# Design review: a minibinder against a DksA/TraR zinc finger protein

The target is a bacterial zinc finger DksA/TraR C4-type domain-containing protein.

Target sequence: MDIDSIVKELNIRKTELEARLERTHKHIYQKEQPVSANFNEQVKETENDGLVMVLEAEGVEELAQVNRALRRISDDTYQGCVKCGSPIGEDRLKAIPYTDSCISCAADH

Starting binder sequence: SDNFVSKVYPASGEIAELYDTFRRIAREFVPDAPGARSPFAFSIRIEDVPGRPDLLRLRAAFVGLDPADARELRSRLEAAIRAQ

In silico complex, binder last:
Amino acid sequence: MDIDSIVKELNIRKTELEARLERTHKHIYQKEQPVSANFNEQVKETENDGLVMVLEAEGVEELAQVNRALRRISDDTYQGCVKCGSPIGEDRLKAIPYTDSCISCAADH
Amino acid sequence: SDNFVSKVYPASGEIAELYDTFRRIAREFVPDAPGARSPFAFSIRIEDVPGRPDLLRLRAAFVGLDPADARELRSRLEAAIRAQ
């Protein structure tokens, strides 16, 4: 497996995720302050604002997965499934470079 | 909302290439104007398919575009799928 190529791909995705999340974070907090100003009413505004927050949360989770993958490369644990210890397939890692689960453990969800 | 596109693929490099294409297309719809006038948000993910360990799903979801731009974005993403 070409680890240097995978690190380059992970860093590209990291940079793009960070830029995307900065824009949505800025929009949420410049336009409104739903955590600070409207905390008790966030439930009432679950439509459009809620959808933006859900999509942002997915990006935050993906960024966390990318950062964990980079740490696992540095720890020499990148190719091992965190659930069962079996090797993660190379084709799977090429498709989802930040996955930490083998095909069997991931499919059981 | 129906602003959603998905396609199922075998686990291979082809889905990663399409993921990058989706990302590039979605960025074209990010507002360039000063200030945040649009709440445009999107998520593009590769997910496992329950019960099918041989397959992966590429999906895109987005919100905050006016209807014409949303139809255009969906059309562009669907065209990218067909070109694969």

All structures and effects described here are computed, not measured by experiment.

## 1. R23->E

R23->E, in the binder's first helix, is predicted to stabilize the complex. The arginine pairs with target E16 but lies near target R13, a like charge. Glutamate instead forms a salt bridge with target R20 while still touching E16, and binder A16, R27 and R37 gain contacts. The new pairing and relief from R13 probably outweigh repulsion from E16. This design becomes the reference.

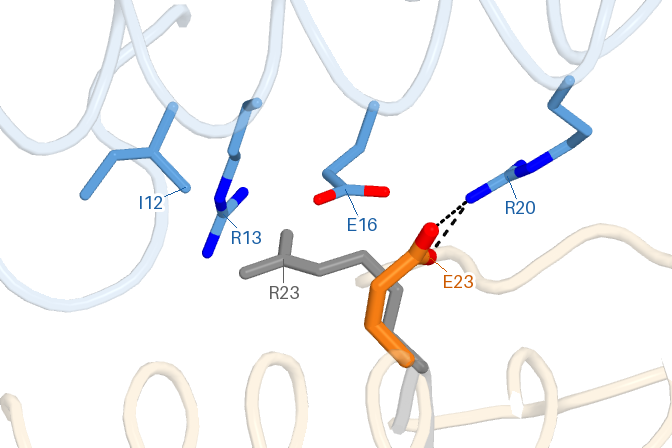
R23->E, with the old side chain in gray, the new one in orange and target I12, R13, E16 and R20 in blue. Only one of the repeated predictions is pictured each time, with dashes for its possible hydrogen bonds; a bond that most other predictions lack is treated as absent in the text.

## 2. E23->K

With E23->K, predicted affinity is far lower. Lysine trades the salt bridge to target R20 for one to E16. The binder shifts, its I15 and A16 leave target A95, and its Y19 loses a hydrogen bond to target E62. Both basic residues trail glutamate here, suggesting that target R20 is the more useful partner. E23 stays.

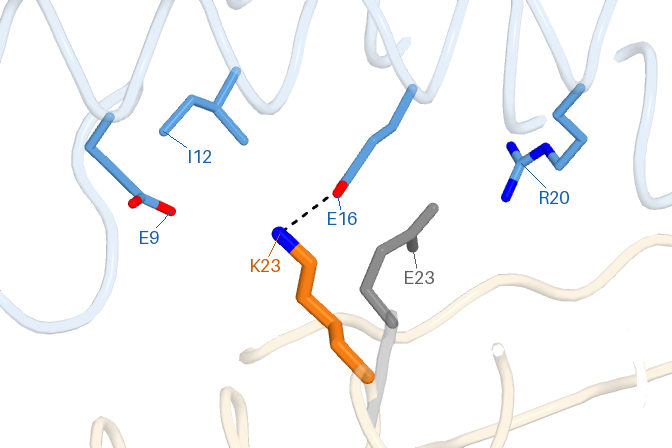
E23->K beside target E9, I12, E16 and R20.

## 3. A11->L + S43->D

The pair A11->L + S43->D ranks far worse and is dropped. The loop leucine settles against target D91 and R92. On strand 2, serine's hydrogen bond to target E58 gives way to an aspartate that pairs with target R20 but sits near E58 and E62. Binder I15 and A16 again lose target A95. Repulsion among the acids is plausible, though neither change is tested alone.

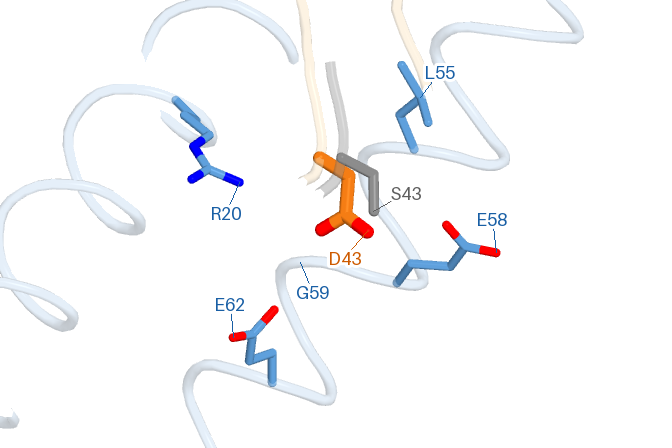
S43->D among target R20, L55, E58 and E62.

## 4. D20->R

D20->R leaves predicted affinity about the same. On helix 1, an aspartate near target E9 becomes an arginine that forms a salt bridge with it. Binder R45 gains a hydrogen bond to the backbone of target E58, while binder R27 leaves target E16. Pairing with E9 appears to bring no net benefit, and the reference keeps D20.

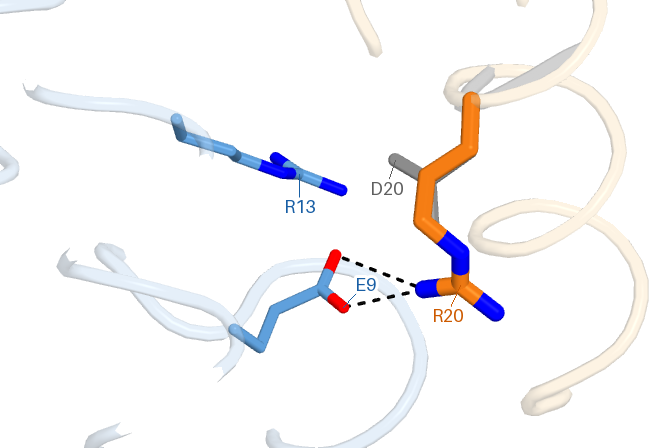
D20->R with target E9 and R13.

## 5. I44->K

The ranking is essentially unchanged by I44->K. This strand 2 isoleucine only grazes target R20 and E62, and lysine places a like charge near R20. The side chain may be too peripheral for that to matter. The change is not kept.

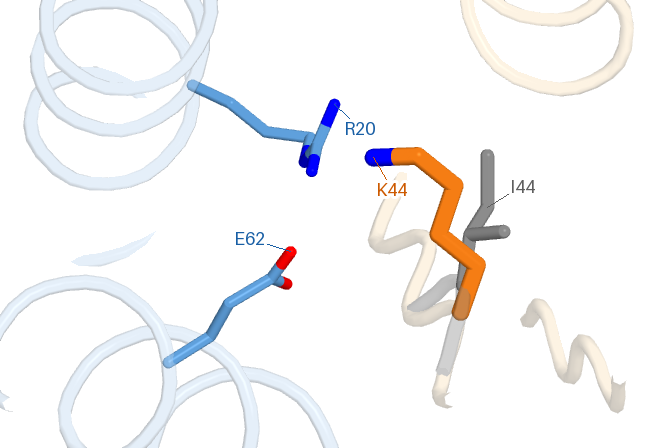
I44->K with target R20 and E62.

## 6. D20->E + P50->K

The modelled interface improves with D20->E + P50->K. Whereas aspartate sits near target E9, the longer glutamate forms a salt bridge with target R13, despite approaching E16. Binder Y19 also gains a hydrogen bond to target R20. In a loop, P50 has no lasting contact and K50 merely brushes target H109. The contacts point to E20, but its effect is not isolated. Both changes enter the reference.

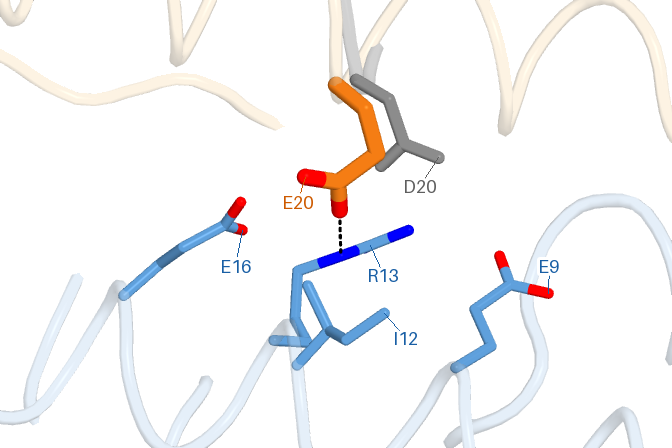
D20->E beside target E9, I12, R13 and E16.

## 7. S43->M + V63->M

Together, S43->M + V63->M rank far worse. In the reference, S43 rests against target L55 and E58, while V63 on strand 3 meets the hydrophobic target residues L51, V52 and L55. The variant cannot be placed reliably on the target, so its contacts are unknown. Either longer side chain might crowd the target helix, and neither is kept.

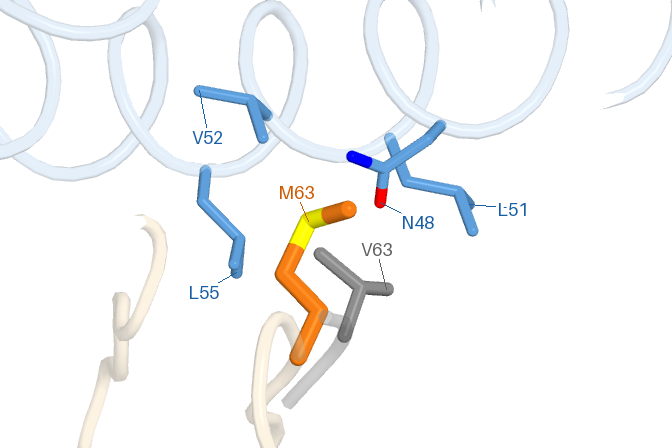
V63->M with target N48, L51, V52 and L55.

## 8. S43->Y

S43->Y is predicted to destabilize the complex severely. Again no dependable binding arrangement emerges, this time after a single change. The space where serine hydrogen-bonds to target E58 probably cannot hold an aromatic ring, even one bearing a hydroxyl. Serine stays.

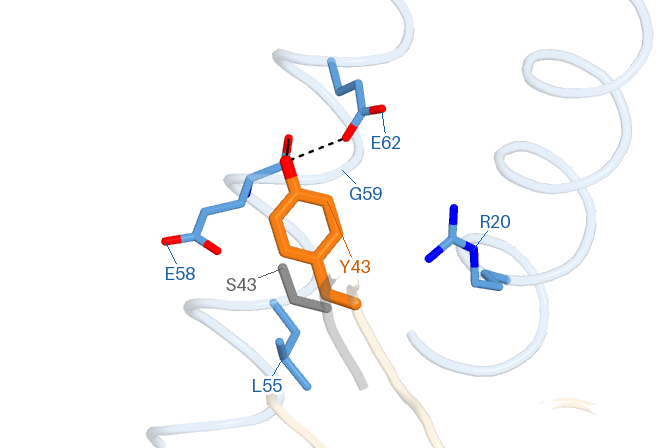
S43->Y among target R20, L55, E58 and E62.

## 9. S12->D

Predicted affinity is much lower after S12->D, which is discarded. The loop serine skims target D91, K94 and A95, and aspartate skims only A95. Farther away, binder Y19 loses its hydrogen bond to target R20, and binder S43 leaves target L55. Repulsion from D91 could contribute, but such light local contacts do not explain the size of the effect.

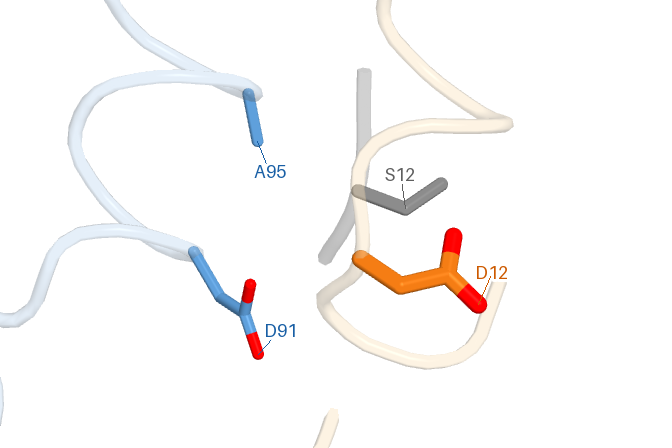
S12->D with target D91 and A95.

## 10. E20->F + R27->S

With E20->F + R27->S, both on helix 1, the modelled interface deteriorates sharply. Phenylalanine lies against target E9 and R13 but cannot reproduce the salt bridge to R13. Serine gives up arginine's faint contact with target E16. The lost salt bridge is a likely cause, although the two effects cannot be separated. The reference stands.

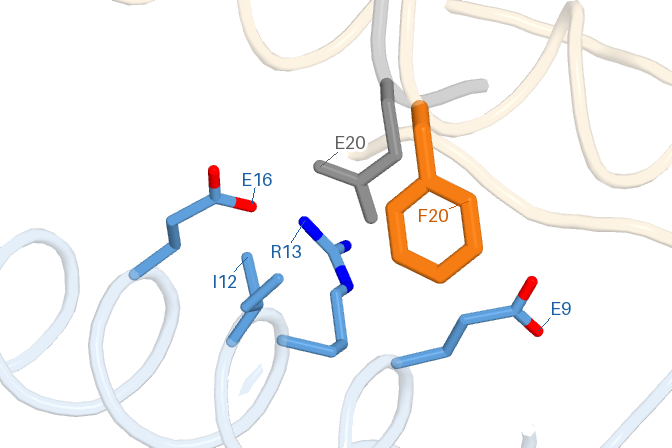
E20->F beside target E9, I12, R13 and E16.

## 11. E20->K + A61->R

E20->K + A61->R ranks worse than the reference. Lysine pairs with target E9 in place of R13. On strand 3, where alanine hardly reaches target L55, arginine rests on it and pairs with target E58. Binder Y19 loses its hydrogen bond to target R20. The new salt bridges apparently fail to repay the losses, and both changes are dropped.

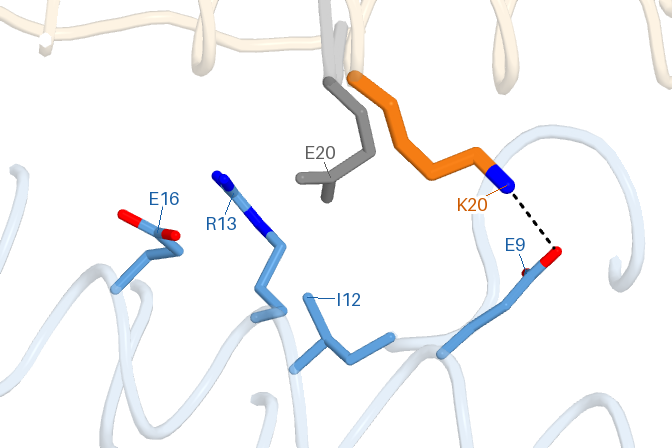
E20->K beside target E9, I12, R13 and E16.

## 12. I15->F + R27->K

The helix 1 changes I15->F + R27->K lower predicted affinity. Phenylalanine keeps isoleucine's contact with target A95, and lysine turns a marginal contact with target E16 into a salt bridge. However, binder E20 loses its pairing with target R13, and binder Y19 its bond to target R20. These indirect losses may explain the result. Neither change carries forward.

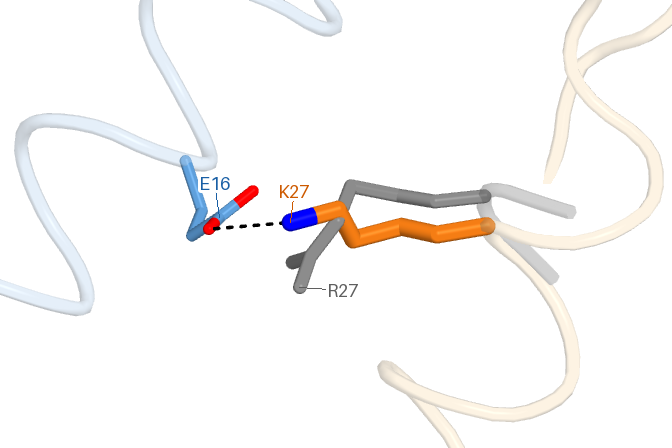
R27->K with target E16.

## 13. F40->R

F40->R is predicted to destabilize the complex greatly, so F40 stays. This loop phenylalanine has no persistent target contact, and arginine only just reaches target R23. Yet binder Y19 and E20 lose their polar links to target R20 and R13, respectively. F40 may support the binder's own loop shape, though the contacts do not establish this.

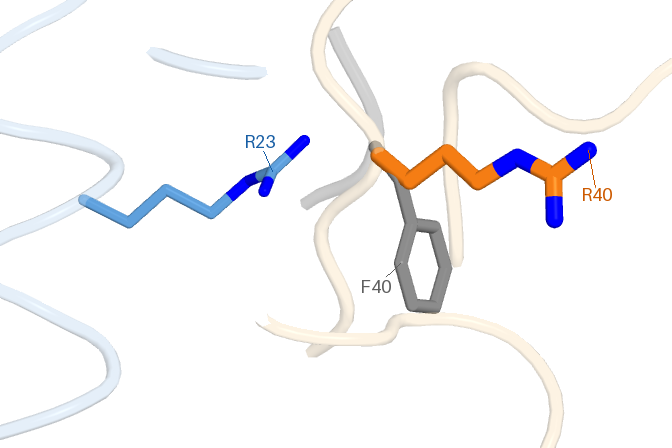
F40->R with target R23.

## 14. E20->D + F40->L

A far worse ranking follows E20->D + F40->L. The shorter acid loses the salt bridge to target R13 and lies near target E9 and E16. Leucine gains contacts with target H27 and V52, while binder R37 lets go of target Q30 and K31. Charge repulsion, a rearranged loop or both could be responsible. The reference is retained.

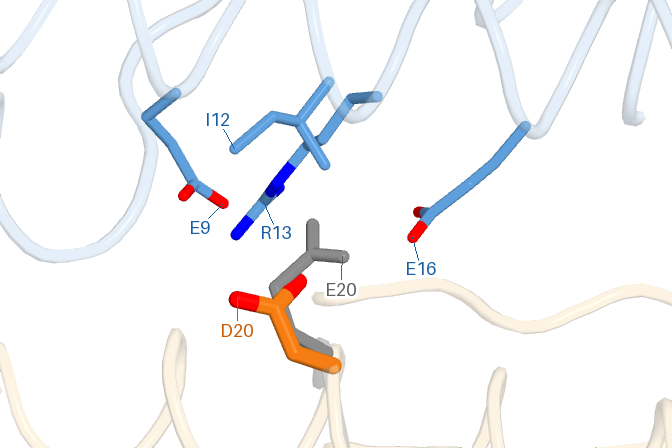
E20->D beside target E9, I12, R13 and E16.

## 15. S43->H

The modelled interface deteriorates with S43->H. Histidine still touches target L55 and E58, and replaces serine's hydrogen bond to E58 with bonds to target R20 and E62. Binder A41, however, loses target V52. The ring may nudge the strand off the target helix, consistent with the poor result for tyrosine. S43 remains.

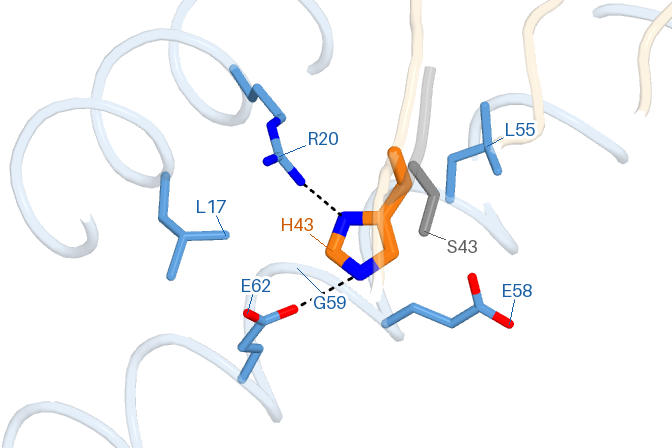
S43->H among target L17, R20, L55, E58 and E62.

## 16. R37->T

R37->T ranks about level with the reference and is not adopted. The loop arginine hydrogen-bonds to the backbone of target Q30, leans on K31 and pairs with E32. Threonine keeps none of these contacts, while the backbone of binder F40 gains a hydrogen bond to target R23. Either that bond compensates or the arginine's contacts contribute little.

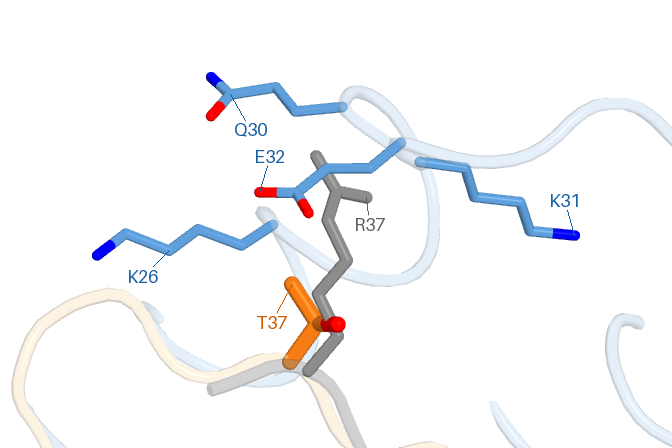
R37->T with target K26, Q30, K31 and E32.

## The final design and what the target favors

The best design comes from step 6, carries D20->E + R23->E + P50->K, and ranks far better than the start. Its interface is predicted with confidence.

Final binder sequence: SDNFVSKVYPASGEIAELYETFERIAREFVPDAPGARSPFAFSIRIEDVKGRPDLLRLRAAFVGLDPADARELRSRLEAAIRAQ

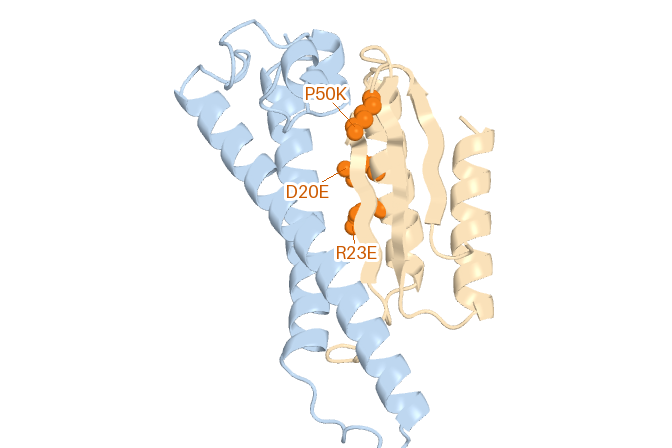
The final complex, with the target in pale blue, the binder in pale orange and the changed side chains E20, E23 and K50 as orange spheres.

On helix 1, the predictions favor glutamates that reach the target's arginines: binder E23 for target R20 and, less cleanly isolated, binder E20 for target R13. Beside them, binder Y19 hydrogen-bonds to target R20 and E62, and many poorer variants lose one of those bonds.

On the sheet, they favor a small, neutral serine at binder position 43, bonded to target E58. Hydrophobic contacts join binder A41 and V63 to the target's L51, V52 and L55 patch, binder I15 and A16 to target A95, and binder I46 and L56 to target I96. Binder R45, D48 and R59 pair with target E61, R92 and E58, respectively. These hydrophobic contacts and pairings are modelled but not individually tested.

The predictions argue against a positive charge at binder position 23, bulk at 43, aspartate at 12 and arginine at 40, while tolerating T37 and K44. Overall, they favor preserving the existing network around target R13, R20 and E58 over adding contacts that disturb it.